# Side-chain choices in a minibinder against a HAD-IA family hydrolase

The target was a HAD-IA family hydrolase from Pseudomonadota: MKAILVDLDGTLTDTHAANLAAYKAAIDETGVVYDRPLLERYVGRLAWKPMLANVLPDLDESRHFAIAQRKREIYAGLLDMVAVNDVLVSFLRMHQGKVPIALVTSASRGSVEPLLRAKALDDVFSLVITSDDVERQKPDPEPYARAALSLGVAAADCVVLEDSDVGAAAAKAFGAQVWRVEWINAG

Starting minibinder: MSKDRRIKVTVVYQDPKGRILRVTLDVDKINDKTLEVALEQFERFKDEAELLVDLAIEDLKEAEKQ

Computed backbone of the complex, before any changes:
């Protein structure tokens, strides 16, 4: 193993409640009626552009962008709602200085960087790949391939930590060994 | 011979606060052509699972200081 590639949402952190609340608040400010169950389904599963295109198909791209910007502002005030998998963090810290550790997430950089600072995780990762760094999202292998290229490692030498079928498919298509992560008993 | 095998190994770690980390390696279609790759995957997983034991040891050492 020459690198660890780690997913954020559902693997390292539980951000679903905070992200969902922030999107609901941002969309509610516009007064636009939307399919709430569809928003709940896609938050954490799609990057914001395709997610908003599906949830708000009658709004143009400039309005989608404005909602995404407003969501990031609201989300920055909700970071106390985010739980961290402290056991996984401890496991990753045991590898620091031995192998590079990259964060590979479908979330935007504007959402990820404040979260990492707030949770004191900004020193864990030698590389952060966000939705802003790639053209294709998970389940496409590009996010993981981009991380490996930047680290100068082969796919076969990577271990990917993922919680979702979508992310696991991306990692498998990339050619890495995939370890499925689940953290239970958050209460 | 040569019927495909599937092996699934799960490691579970519980910290002193009752939080649980569950990590799974699930390898299917293990046959004569894929055996060496599958062995490498499980050896790598074994090495990393041992580090979860090290987390338990570090936790006990931290408790000993108190």
């Amino acid at each position: 193993m020459k690198a660890i590639l780690v997913d954020l949402d559902g693997t390292l952190t539980d951000t679903h409640a905070a992200n969902l609340a922030a999107y609901k608040a941002a969309i509610d400010e516009t007064g636009v009626v939307y399919d709430r169950p569809l928003l709940e389904r896609y938050v954490g599963r799609l990057a914001w552009k395709p997610m908003l295109a599906n949830v708000l198909p009658d709004l143009d791209e400039s309005r989608h962008f404005a909602i995404a910007q407003r969501k990031r502002e609201i989300y920055a005030g909700l970071l106390d709602m985010v739980a961290v998998n402290d056991v996984l963090v401890s496991f990753l810290r045991m590898h620091q200085g031995k192998v590079p550790i990259a964060l590979v997430t479908s979330a935007s950089r504007g959402s990820v960087e404040p979260l990492l600072r707030a949770k004191a995780l900004d020193d864990v990762f030698s590389l952060v790949i966000t939705s802003d760094d790639v053209e294709r999202q998970k389940p496409d292998p590009e996010p993981y391939a981009r991380a490996a290229l930047s680290l100068g490692v082969a796919a076969a030498d990577c271990v990917v930590l993922e919680d979702s079928d979508v992310g696991a498919a991306a990692a498998k298509a990339f050619g890495a060994q995939v370890w499925r992560v689940e953290w239970i008993n958050a209460g | 011979m040569s019927k495909d095998r599937r092996i699934k190994v799960t490691v579970v770690y519980q910290d002193p606060k009752g939080r649980i980390l569950r990590v799974t390696l699930d390898v299917d279609k293990i046959n004569d052509k894929t055996l060496e790759v599958a062995l490498e995957q499980f050896e790598r997983f074994k090495d990393e699972a041992e580090l979860l034991v090290d987390l338990a040891i570090e936790d006990l050492k931290e408790a000993e200081k108190q």

Every structure and binding outcome described here was predicted by computer, and none was measured.

## The binder's strands near target V87 and N185

The first variant carried Y13K, in the binder's first strand, where the tyrosine had rested against target V87. Predicted affinity fell sharply, and the binder could no longer be placed reliably on the target. A charged, flexible lysine was probably a poor substitute for a ring covering a nonpolar valine.

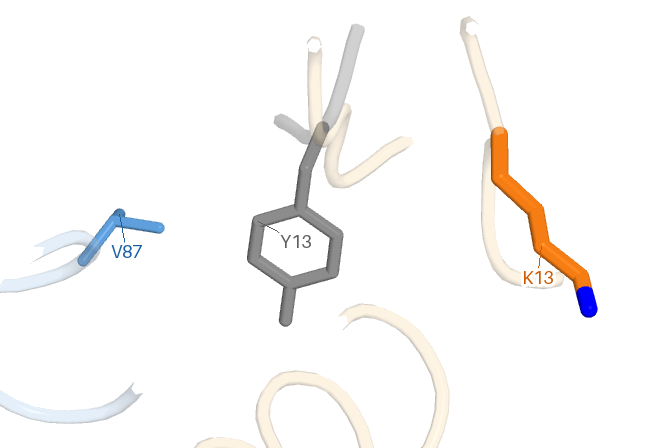
Y13K laid onto the earlier design's pose, with the old side chain in gray, the new one in orange and target V87 in blue. These views use one predicted model apiece and draw its polar contacts as dashes; only those that persist from model to model count as bonds in the text.

G18Y put a large ring in the binder's second strand, at a glycine that had only grazed target N185. This variant was far inferior to the starting design by the score, and its binding mode was uncertain. Glycine permits backbone angles that other residues resist, so tyrosine may have strained the fold or simply lacked room.

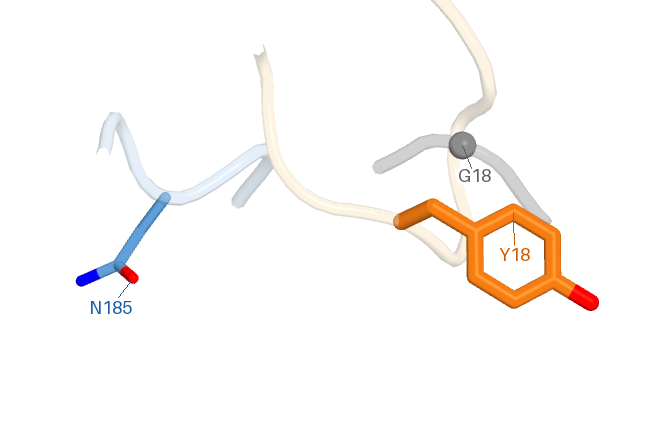
G18Y in the binder, beside target N185.

## Along the target's C-terminal strand

In the binder's helix, R44K replaced an arginine that lay against target M1 and hydrogen-bonded to the backbone of target A156. Predicted affinity fell, and no dependable complex emerged. Lysine may have kept the positive charge without reproducing the hydrogen bond made by the longer arginine.

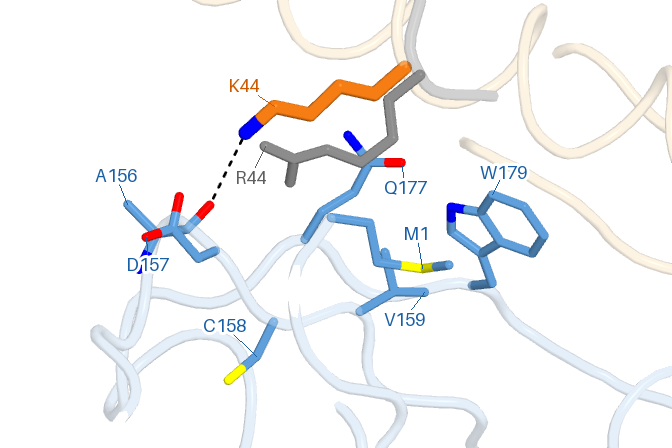
R44K with target M1, A156, D157, C158, V159, Q177 and W179.

F45R changed the next helix residue, whose ring had leaned on target W179. The variant was inferior by the score. Its placement was too uncertain to read contacts from, but the likely cost was exchanging an aromatic contact for a charge in nonpolar surroundings.

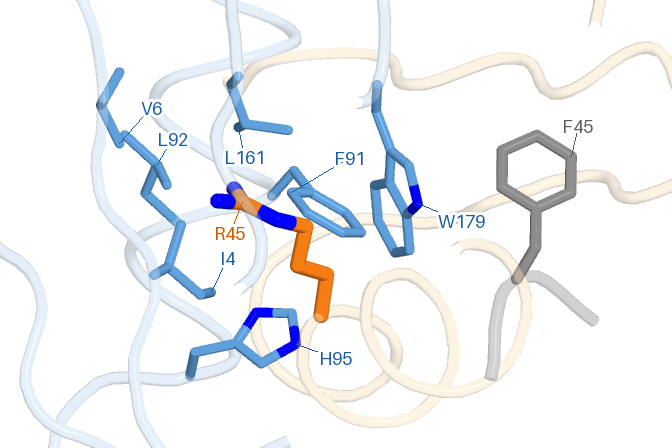
F45R laid onto the earlier design's pose, with target I4, V6, F91, L92, H95, L161 and W179.

F45A reduced that same partner of target W179 to a methyl group. Predicted affinity fell steeply, leaving no well-defined complex. Alanine presumably could not fill the space between the binder's helix and the tryptophan.

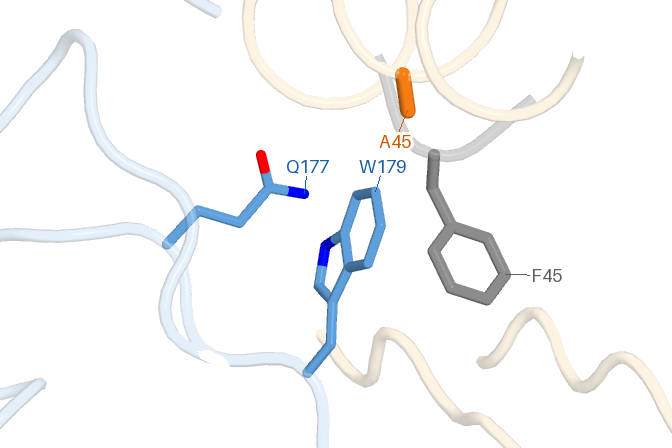
F45A laid onto the earlier design's pose, with target Q177 and W179.

Back in the second strand, I20M altered a residue that had only brushed target E182, W183, I184 and N185. Predicted affinity was essentially unchanged, and the substitution was not kept. The methionine lay against target I184, and their backbones shared a hydrogen bond, while binder D54 lost contact with target M94. These changes may have offset each other, and a backbone bond does not in itself require methionine.

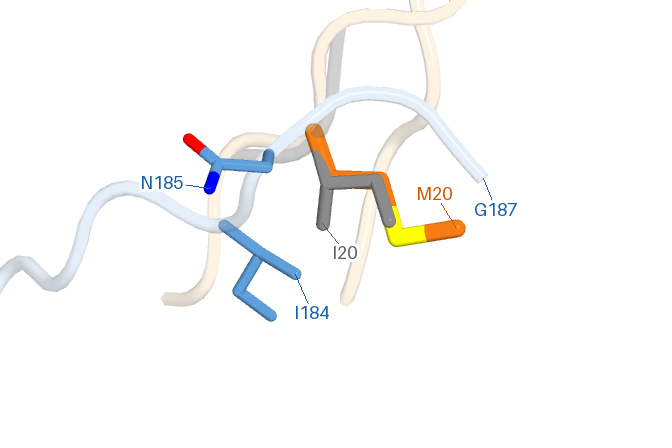
I20M with target I184, N185 and G187.

F45L exchanged the ring on target W179 for a branched hydrophobic side chain. By the score, the result was far inferior to the starting design, and no trustworthy arrangement of the two proteins was found. Hydrophobicity alone therefore seemed insufficient here: the size and flat face of phenylalanine probably mattered.

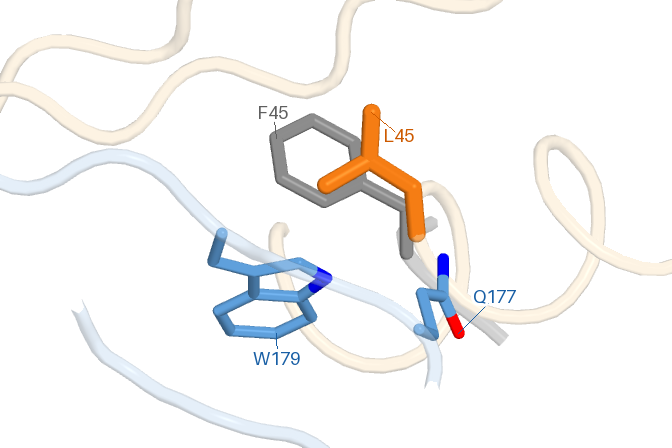
F45L with target Q177 and W179.

Q41Y replaced a helix residue that touched target Q177 and was linked to it by a hydrogen bond involving the backbone. A large fall in predicted affinity followed, and the binder's position became doubtful. Tyrosine may have been too bulky and rigid for a spot occupied by a slender polar side chain.

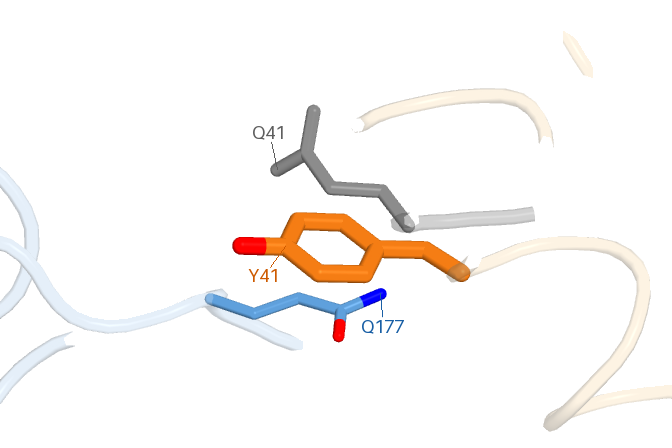
Q41Y laid onto the earlier design's pose, with target Q177.

R44L removed the charge from the binder residue that had reached target M1 and A156. The variant was about level with the starting design by the score and was set aside. Leucine touched target M1 and W179, but the bond to A156 disappeared. So did binder Q41's hydrogen bond and the contacts of binder E48 with target M1 and binder D54 with target M94. New packing or the removal of positive charge may have balanced those losses.

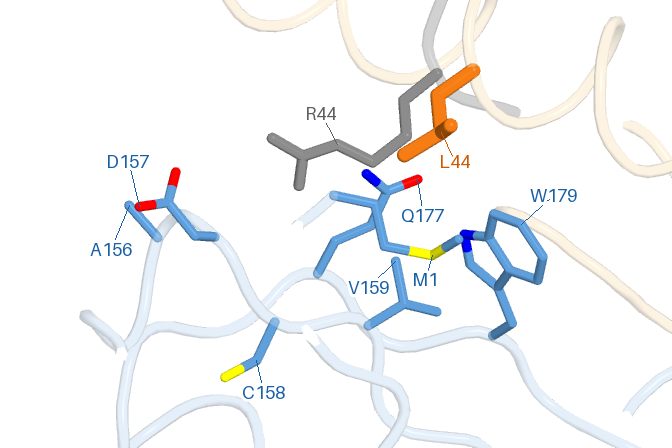
R44L with target M1, A156, D157, C158, V159, Q177 and W179.

V23N introduced an amide in the second strand, where valine had sat against target W179. Predicted affinity fell, and the complex could not be modelled with confidence. Valine favors strand geometry and offers a nonpolar surface, and asparagine probably weakened both contributions.

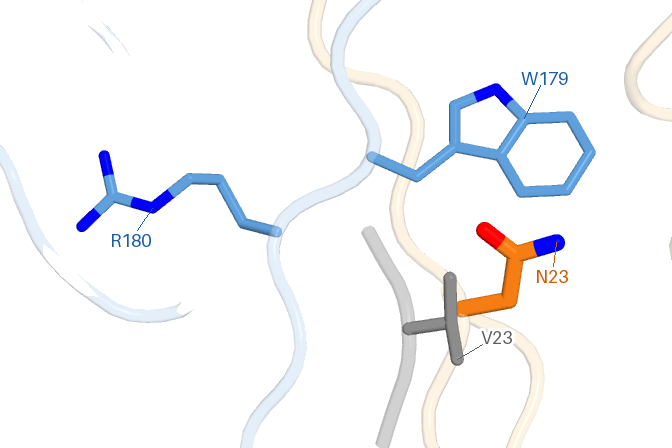
V23N laid onto the earlier design's pose, with target W179 and R180.

R44D swapped the arginine contacting target M1 and A156 for a short acidic residue. It proved superior by the score and became the best design so far. The aspartate only skimmed target M1, Q177 and W179, while binder I20 gained packing against target I184. Binder Q41 lost its hydrogen bond, and binder R19 and D54 lost packing against target D86 and M94, respectively. These contacts did not readily explain the gain. One possibility was that a negative charge suited the target's nearby, positively charged amino terminus.

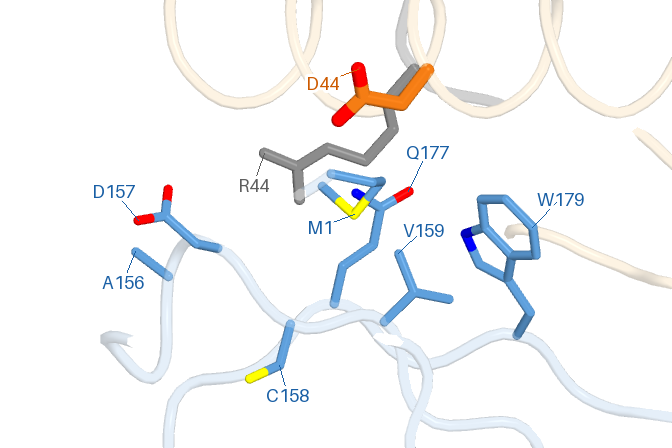
R44D with target M1, A156, D157, C158, V159, Q177 and W179.

With R44D carried forward, T24Y changed a second-strand residue whose backbone hydrogen-bonded to that of target R180. Predicted affinity fell relative to the R44D design. The backbone bond survived, and tyrosine added contacts with target R180 and E182, so the interface offered no clear cause. Threonine, which branches close to the backbone, may have supported the strand better.

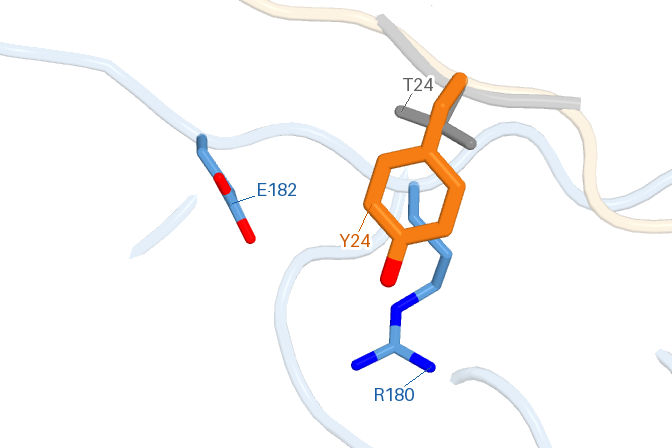
T24Y with target R180 and E182.

## The binder's helix against target F91 and W179

L51V, also made on the R44D design, shortened a helix side chain that touched target F91 and M94. The variant was inferior by the score. Valine kept both partners and added target H95, and contacts appeared elsewhere, including a salt bridge from binder R22 to target E182. The contacts thus did not account for the decline, which may have reflected valine's weaker preference for helices.

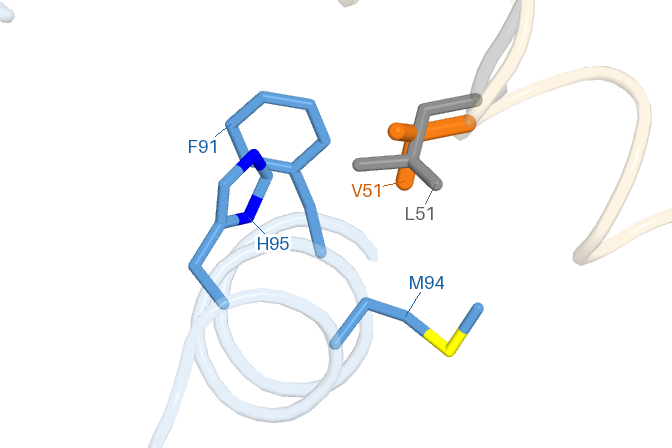
L51V with target F91, M94 and H95.

E48F replaced a glutamate that lay against target F91 and W179 and hydrogen-bonded to target H95. Predicted affinity rose, and E48F joined R44D in the best design so far. Phenylalanine gave up the hydrogen bond but kept both aromatic neighbors and reached target L88. A ring probably suited this nonpolar patch better than a carboxylate, which is costly to remove from water.

Elsewhere, binder R22 formed a salt bridge with target E182, and binder D44 hydrogen-bonded to the backbone of target M1. Binder L55 traded target M94 for V87, and binder I20 lost its packing against target I184.

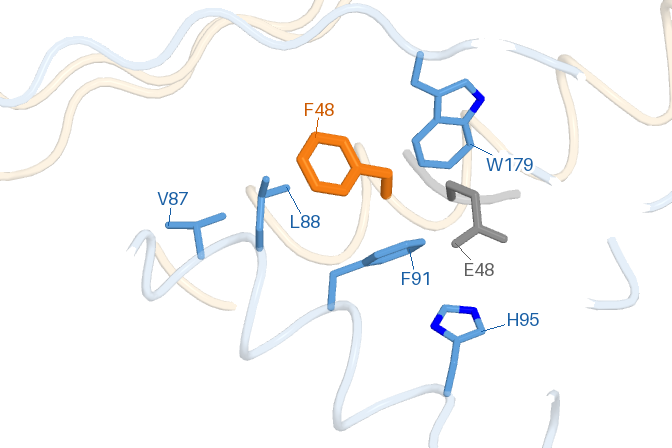
E48F with target V87, L88, F91, H95 and W179.

On the R44D+E48F design, L51F enlarged the leucine facing target F91 and M94. This variant was superior by the score, and the substitution was retained. The ring preserved both contacts and extended to target S90, while binder I20 again settled against target I184. A broader side chain likely covered this stretch of target helix more fully than leucine or valine could.

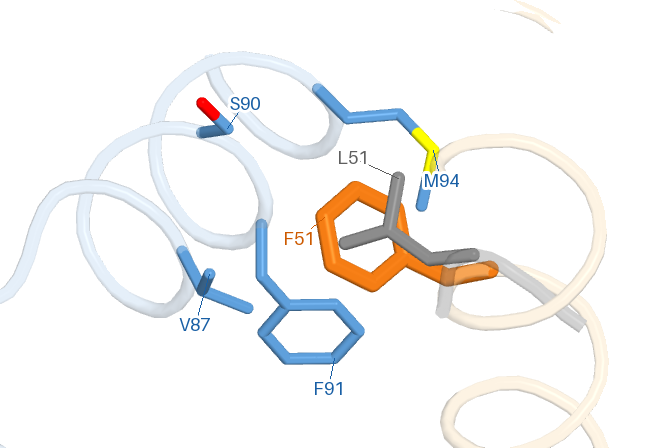
L51F with target V87, S90, F91 and M94.

F45A was then made on R44D+E48F+L51F, in which binder F45 still rested on target W179. Predicted affinity fell, so phenylalanine stayed. Alanine scarcely reached the tryptophan, suggesting that the rings at binder positions 48 and 51 had not made this contact redundant.

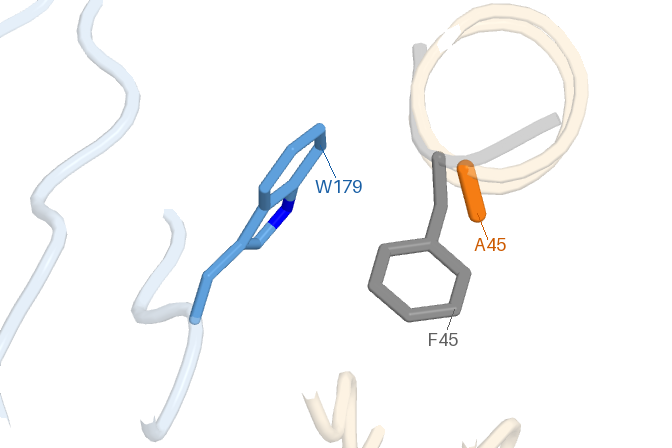
F45A with target W179.

## The interface as a whole

The best design overall was R44D+E48F+L51F, which was far superior to the start by the score and had a confidently predicted interface.

Its sequence: MSKDRRIKVTVVYQDPKGRILRVTLDVDKINDKTLEVALEQFEDFKDFAEFLVDLAIEDLKEAEKQ

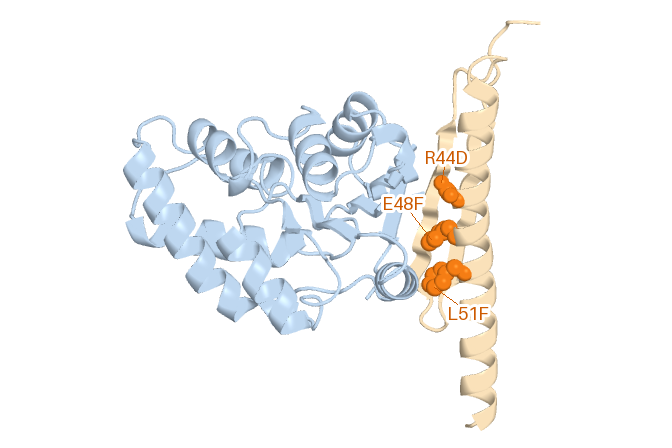
The whole final complex, with the target in pale blue, the binder in pale orange and side chains that differ from the start as orange spheres.

The predictions favored a binder helix with an aromatic face: F45 on target W179, F48 on target L88, F91 and W179, and F51 on target S90, F91 and M94. At its edge, they preferred glutamine to tyrosine at binder position 41, and aspartate to arginine, lysine or leucine at 44. In the final model, that aspartate hydrogen-bonded to target M1 and Q177.

The favored design also paired its second strand with the target, through backbone hydrogen bonds from binder I20, R22 and T24 to target I184, E182 and R180, respectively. Binder Y13 and L21 covered target V87, and the nonpolar binder residues V23 and L25 met target W179. Salt bridges joined binder R22 to target E182 and binder D28 to target K172.

Within the binder, the predictions disfavored lysine at 13, asparagine at 23, tyrosine in place of G18 or T24, valine at 51 and every replacement tried for F45. Extra contacts alone did not ensure higher predicted affinity: new rings helped where they met the hydrophobic surface around target F91.